# Side-chain swaps in a minibinder against an Amycolatopsis ester cyclase

The target is an ester cyclase from Amycolatopsis.

Target sequence: MVCKSRATARMCQVNGDPASWSRRTARGTLGRMTPDEIRVRARRITEEVLNQGDLAALGELVEHGADELAGFVTTLRRAFPDLRAHTEQQIVEGDTLVQRLTVTGTHDGAPFAGLPANGATLRVDLIACYRVGASGRFTSRWTLWDEHAVRTQLRAGPRGSRTSARLRPDSRPRGTPTP

Starting binder sequence: MSDLDEEIASFDVLLFMQSDPNSEPAKRIREFLDSIARGEERDGKALREELARLGYLRHAALLSDFLEFYERVKQ

The two are predicted to dock like this:
């Protein structure tokens, strides 16, 4: 019965009136975006918001938590004025996007994580997972970055924290005549 | 923004990037940071020890870094 004929598929009209579907776009009635459209919107967050600091774009892209994300981006860009994220991979299934990014920057701006700006170089992997809602905007976000790498890189930045005379941690002679 | 408020914001970024920002350990650290920003006294060391005991080692490490910073600026 399933393969009885393709002519009966038209008779069933399960997909609805062709004119009706045409007017509402492929995703209109169900609010679903195509995988490529989802990828494009995620790249807008990366390029416009993270890489360019265009926080106004968040209102078009994010349904919930836009102000919180704007605050995080502002904080990051204050600490790392040359912050840059590069999209390495994007995987879409249904209305879920998972992407892998590489994030770079130089700690030349505001203090961050209890450390003063001292020129430390940041290069870290980040995975972000987004859900897309009926509006075509992202409704939730889950992220993970290599936090150990971040902390290690930022702490290593204060090179030469000792005087210019000594750069090694413990190179002072122990045999001084007096204590 | 004060130096403390700026640093709390930076630690919020780190916390946000630790997998699930809505997890129990992340929520507890955020509540703690919020209380510090309001000027309240809270036992951060006890929270850190509890998180470590429950196996949330990365959260405990993040909180340790904040407490180390906070001790420096409380003067």
């Amino acid at each position: 019965m399933v393969c009885k004929s393709r002519a009966t598929a038209r008779m069933c009209q399960v997909n609805g009136d062709p004119a009706s579907w045409s007017r509402r776009t492929a995703r209109g009635t169900l609010g679903r975006m195509t995988p490529d459209e989802i990828r494009v919107r995620a790249r807008r967050i990366t390029e416009e918001v993270l890489n360019q600091g265009d926080l106004a774009a968040l209102g078009e892209l994010v349904e919930h938590g836009a102000d919180e994300l704007a605050g995080f981006v502002t904080t990051l860009r204050r600490a790392f004025p040359d912050l840059r994220a590069h999209t390495e991979q994007q995987i879409v299934e249904g209305d879920t996007l998972v992407q892998r990014l590489t994030v770079t920057g130089t700690h030349d701006g505001a203090p961050f994580a209890g450390l003063p700006a001292n020129g430390a170089t940041l290069r870290v992997d980040l995975i972000a997972c987004y859900r897309v809602g009926a509006s075509g905007r992202f409704t939730s976000r889950w992220t993970l970055w290599d936090e150990h790498a971040v902390r290690t890189q930022l702490r290593a930045g204060p090179r030469g924290s000792r005087t210019s005379a000594r750069l090694r941690p413990d190179s002072r002679p122990r045999g001084t005549p007096t204590p | 923004m004060s130096d403390l408020d700026e640093e709390i914001a930076s630690f919020d970024v780190l916390l946000f990037m630790q997998s699930d920002p809505n997890s129990e350990p992340a929520k507890r650290i955020r509540e703690f940071l919020d209380s510090i920003a309001r000027g309240e006294e809270r036992d951060g060391k006890a929270l850190r020890e509890e998180l470590a005991r429950l196996g949330y080692l990365r959260h405990a490490a993040l909180l340790s870094d904040f407490l180390e910073f906070y001790e420096r600026v409380k003067q």

All structures and effects described here come from computation, and none has been measured by experiment.

## F16→I

Following F16→I in the binder's first helix, predicted binding is greatly reduced. The phenylalanine rests against target F72 and R141, whereas isoleucine only grazes target E68, R141 and T143. Binder M17 picks up F72, evidently without making up the difference. A side chain that branches so close to the backbone may fit poorly at this end of the helix.

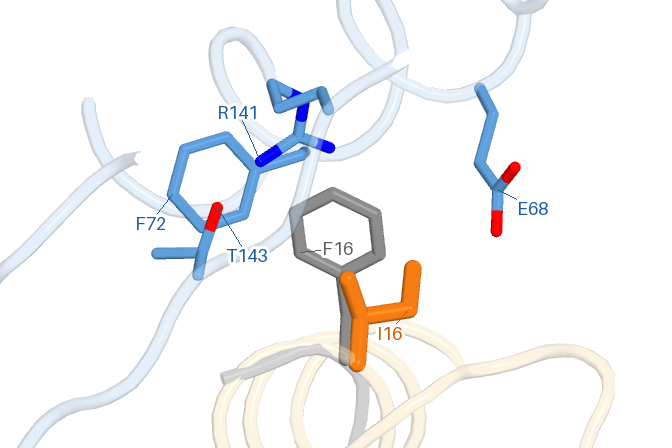
F16→I beside target E68, F72, R141 and T143, with the old side chain in gray, the new one in orange and target residues in blue. These views use one predicted model apiece and draw its polar contacts as dashes; the text goes by what most predictions agree on, which may be fewer bonds.

## Q18→G

Carrying Q18→G, the binder is predicted to form a stronger interaction, and this mutant becomes the baseline. The loop glutamine lies against target E147 and hydrogen-bonds to it, while glycine only skims T143, L144 and E147. Binder A9 gains contact with target T75, and binder L14 loses W145. Since a hydrogen bond is given up, the benefit may come from a smaller, more flexible loop residue beside the target's strand.

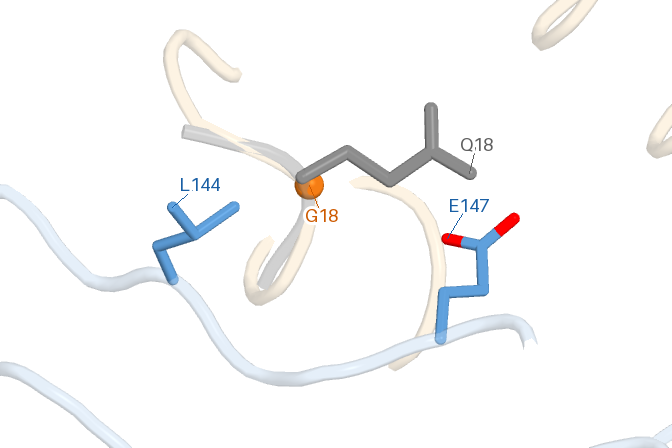
Q18→G with target L144 and E147.

## F11→Y

Swapping in F11→Y is expected to leave binding about as good as the baseline's, so F11 stays. Either ring leans from the first helix onto target A113, and the added hydroxyl finds no evident partner. The binder's backbone hydrogen bond from M17 to target W145 gives way to one from G18 to T143.

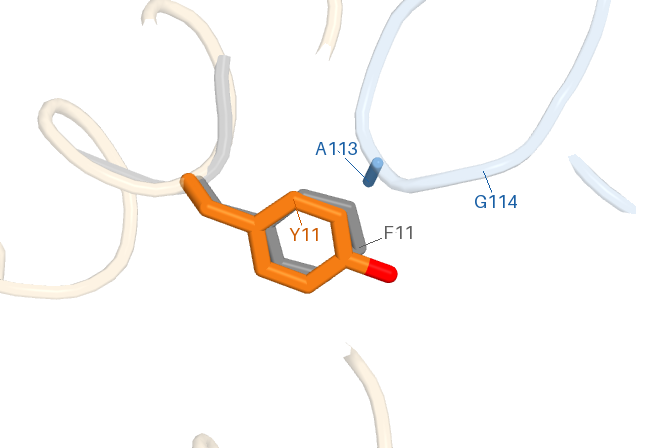
F11→Y with target A113 and G114.

## G18→Y

Per the model, G18→Y probably impairs recognition severely, and glycine is kept. Tyrosine presses against target E147, where glycine makes only glancing contact. With glycine also outperforming glutamine, the likely lesson is that this loop position needs little bulk or unusual backbone freedom.

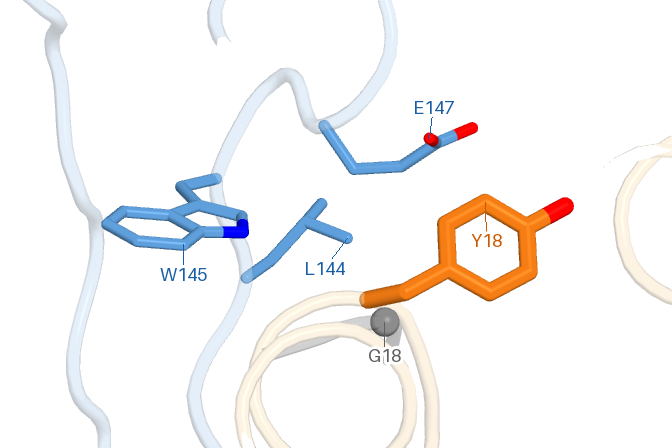
G18→Y with target L144, W145 and E147.

## F69→L

Following F69→L in the fourth helix, computed binding is essentially unaltered, and the baseline stands. Both side chains cover target G114, and binder D12 gains contact with target F72. Glycine leaves the target's backbone exposed, and an aliphatic group seems to cover it as well as a ring does.

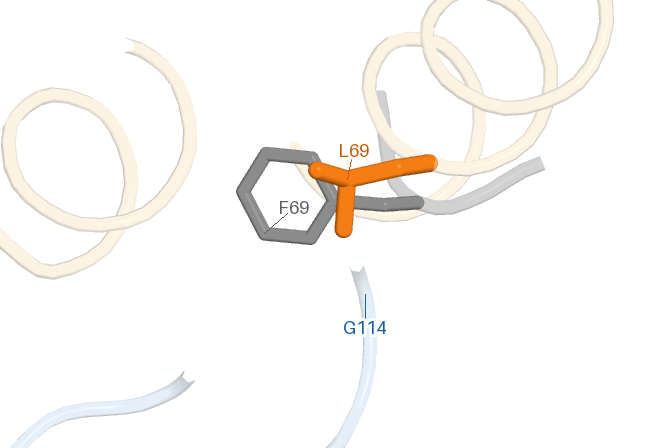
F69→L with target G114.

## L62→P

Carrying L62→P, the binder has a far weaker predicted interaction, and the swap is dropped. The leucine only brushes target R151, yet the mutant cannot be placed on the target with any confidence. Proline lacks a backbone amide hydrogen and plausibly distorts the fourth helix, although losing the leucine itself may also matter.

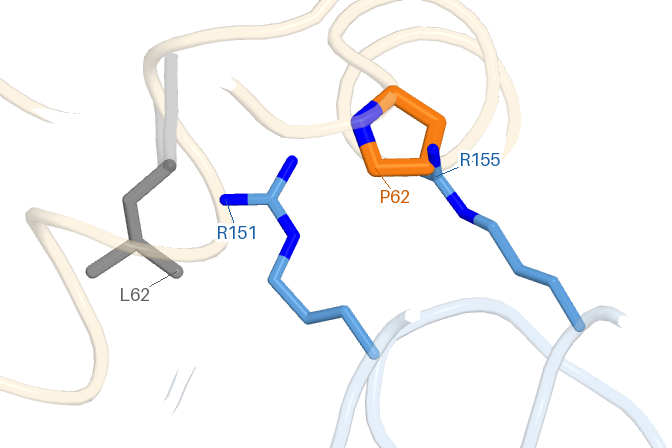
L62→P, with the mutant laid onto the earlier design's pose, near target R151 and R155.

## M17→S

Swapping in M17→S is expected to make a much weaker binder, so methionine stays. From the binder's loop, it reaches target L126, T143 and W145. Serine touches and hydrogen-bonds to W145 but no longer reaches the other residues. The first helix also shifts its contacts, losing target T75, A110 and A113 while gaining W145, E147 and R151. Polar bonds appear to be a poor substitute for filling this largely hydrophobic patch.

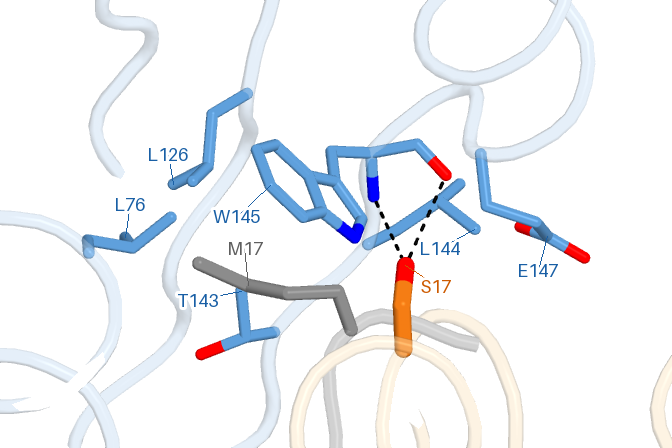
M17→S with target L76, L126, T143, L144, W145 and E147.

## R72→Y

Per the model, R72→Y probably impairs recognition, and the baseline is unchanged. Binder R72, on the fourth helix, hydrogen-bonds to the backbone of target G114, while tyrosine holds no persistent contact with the target. Arginine's long, flexible donor seems better suited to reaching that loop.

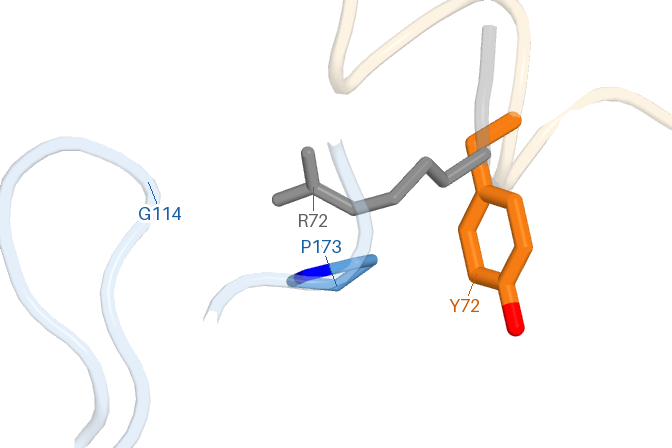
R72→Y with target G114 and P173.

## R58→M

Following R58→M, predicted binding is about the same, so arginine is retained. The salt bridge from the fourth helix to target E147 becomes a simple packing contact. Binder V13, L14 and F16 gain contacts with target W145, R151 and E68, respectively. Either the charge pair contributes little or the new packing offsets its loss.

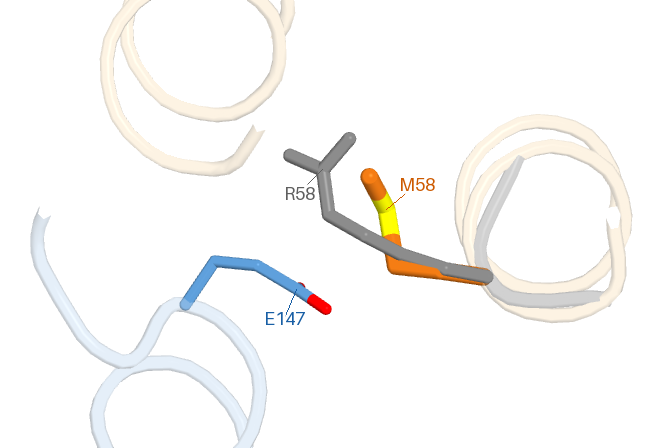
R58→M, with the old binder laid onto the new pose, beside target E147.

## E6→Q

Carrying E6→Q, the binder forms a modelled interaction that roughly matches the baseline's, and the swap is not adopted. Glutamate, on the first helix, forms a salt bridge with target R78 and touches A110. Glutamine keeps A110, adds P111 and hydrogen-bonds to the backbones of T75 and P111. This looks like an even trade between polar arrangements.

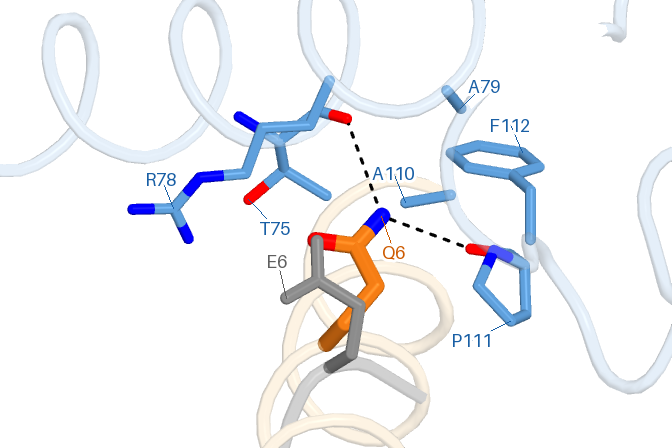
E6→Q with target T75, R78, A79, A110, P111 and F112.

## L62→A

Swapping in L62→A is expected to leave a far weaker binder, so leucine stays. Both residues make only marginal contact with target R151, which does not explain the drop. Elsewhere, binder E7, L14 and F16 lose target F112, A113 and R141, respectively, while V13 and L14 gain W145. Alanine suits helices, so its failure alongside proline's suggests that the leucine's bulk supports the binder's own structure and positions the first helix.

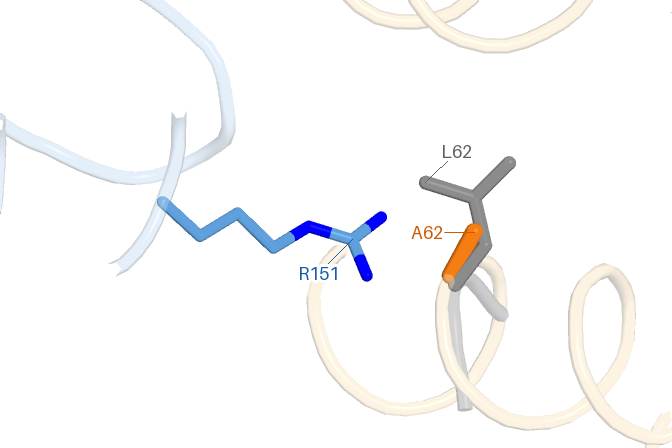
L62→A with target R151.

## F16→M

Per the model, F16→M probably leaves recognition intact, and the baseline holds. Methionine keeps contact with target F72 and exchanges R141 for E68. The backbone bond from binder M17 to target W145 disappears, as does the contact of binder F69 with G114. An aromatic ring is apparently unnecessary here, and methionine lacks isoleucine's branch near the backbone.

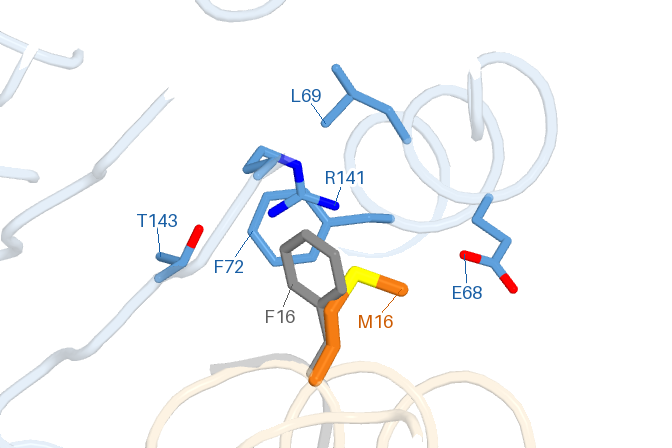
F16→M with target E68, L69, F72, R141 and T143.

## F16→Y

Following F16→Y, computed binding is largely unaltered, and this mutant is also set aside. Tyrosine settles against target E68 instead of F72 and R141. That suggests the phenylalanine's original contacts contribute little that cannot be replaced.

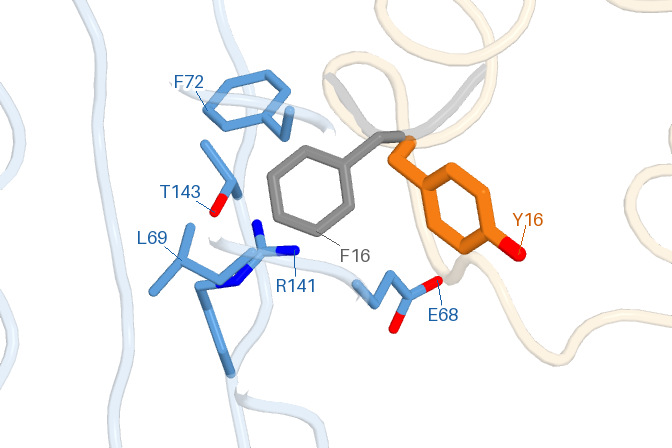
F16→Y with target E68, L69, F72, R141 and T143.

## M17→Y

Carrying M17→Y, the binder is predicted to interact more weakly, and methionine remains. Tyrosine preserves the contacts with target L126, T143 and W145, including the backbone bond, and adds L76. However, binder E6 loses target A110, and binder L14 leaves A113 for W145, V150 and R151. The rigid ring may fill the patch at the cost of displacing the first helix, a smaller penalty than serine's.

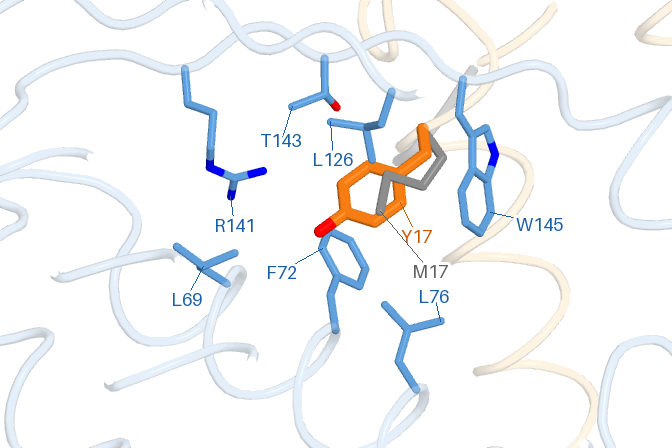
M17→Y with target L69, F72, L76, L126, R141, T143 and W145.

## D65→E

Swapping in D65→E is expected to give a comparable binder, so aspartate stays. From the fourth helix, it forms salt bridges with target R151 and R155. The longer glutamate keeps the R155 bridge and lies against R151. Either acid seems to suit this positively charged surface.

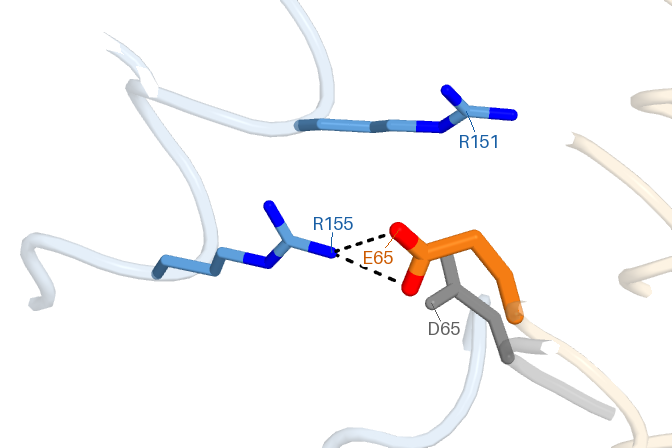
D65→E with target R151 and R155.

## F16→E

Per the model, F16→E probably impairs recognition greatly, and it is not carried forward. Glutamate keeps target F72, forms a salt bridge with R141 and bonds through its backbone to T143. Meanwhile binder E6, E7 and A9 lose target A110, G114 and T75, respectively. A charge beside hydrophobic F72 and acidic E68 may be costly, or the new bridge may pull the helix away from its other contacts.

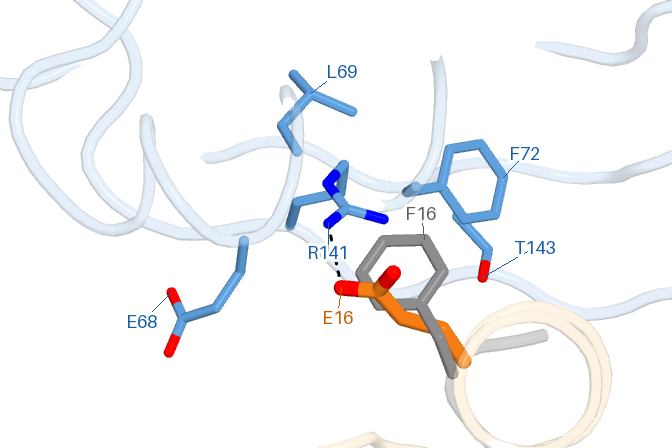
F16→E with target E68, L69, F72, R141 and T143.

## F16→S

Following F16→S, predicted binding is enhanced, and this mutant, which also carries Q18→G, becomes the baseline. Serine only grazes target F72 and T143, but binder D3 and E6 now reach P111. Binder M17 gains target L144 while losing L126 and the backbone bond to W145, and binder V13 loses L76. Removing the ring may let the helix settle differently. Taken together, the swaps here suggest that a small neutral residue fits best, larger neutral ones are tolerated, and β-branching or negative charge is costly.

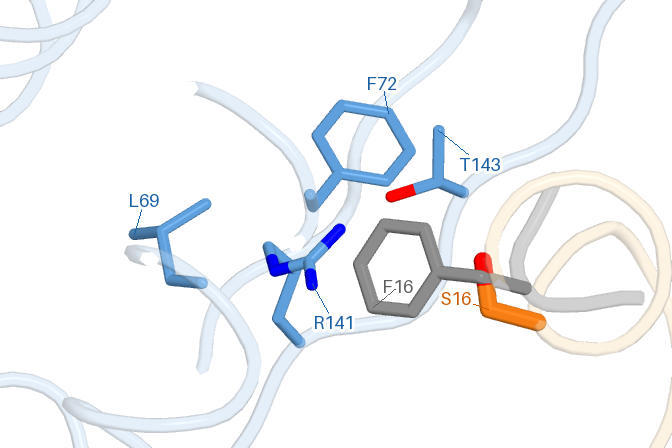
F16→S with target L69, F72, R141 and T143.

## E7→N

Carrying E7→N, the binder forms a stronger predicted interaction, and the mutant becomes the baseline. Glutamate, on the first helix, touches target P111, F112 and G114 and hydrogen-bonds to the backbones of A113, G114 and L115. Asparagine retains only the P111 and G114 contacts and the G114 bond, so the contacts alone do not explain the gain. A shorter, neutral amide may be less costly to bury against this uncharged loop.

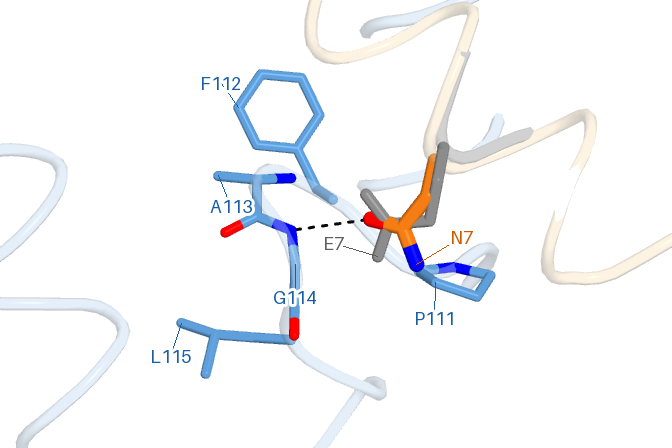
E7→N with target P111, F112, A113, G114 and L115.

## The resulting design

The best design is E7→N + F16→S + Q18→G. It is predicted to bind far better than the starting binder, with a confidently modelled interface.

Final binder sequence: MSDLDENIASFDVLLSMGSDPNSEPAKRIREFLDSIARGEERDGKALREELARLGYLRHAALLSDFLEFYERVKQ

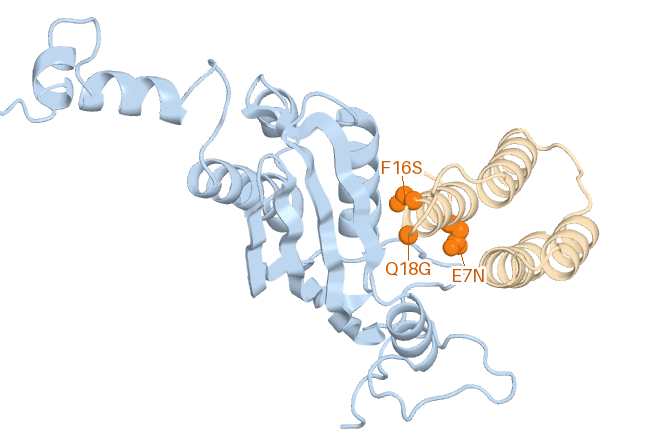
The whole final complex, with the target in pale blue, the binder in pale orange and side chains that differ from the start as orange spheres.

## What this target wants from a binder

The predictions favor a helix laid along the target's A110–G114 loop and onto the hydrophobic surface around F72 and W145. Binder N7, S10 and R72 supply hydrogen bonds to the loop's backbone, while F11, V13, L14 and M17 provide nonpolar packing. Of these, S10, V13 and L14 are untested by swaps. Position 17 does best with flexible, hydrophobic methionine, and position 7 prefers asparagine to glutamate. Small residues are favored on either side of M17: serine at 16 and glycine at 18, whose backbone bonds to target W142 and T143.

At the edges, binder D65 and E68 meet the target's R151/R155 patch, while binder E6 pairs with target R78 and binder R58 with target E147. The latter pairs appear individually dispensable, and conservative swaps are tolerated at binder positions 11, 65 and 69.

The predictions argue against isoleucine or glutamate at binder position 16, serine or tyrosine at 17, and tyrosine at 18 or 72. They also favor keeping L62, which hardly meets the target but tolerates neither alanine nor proline.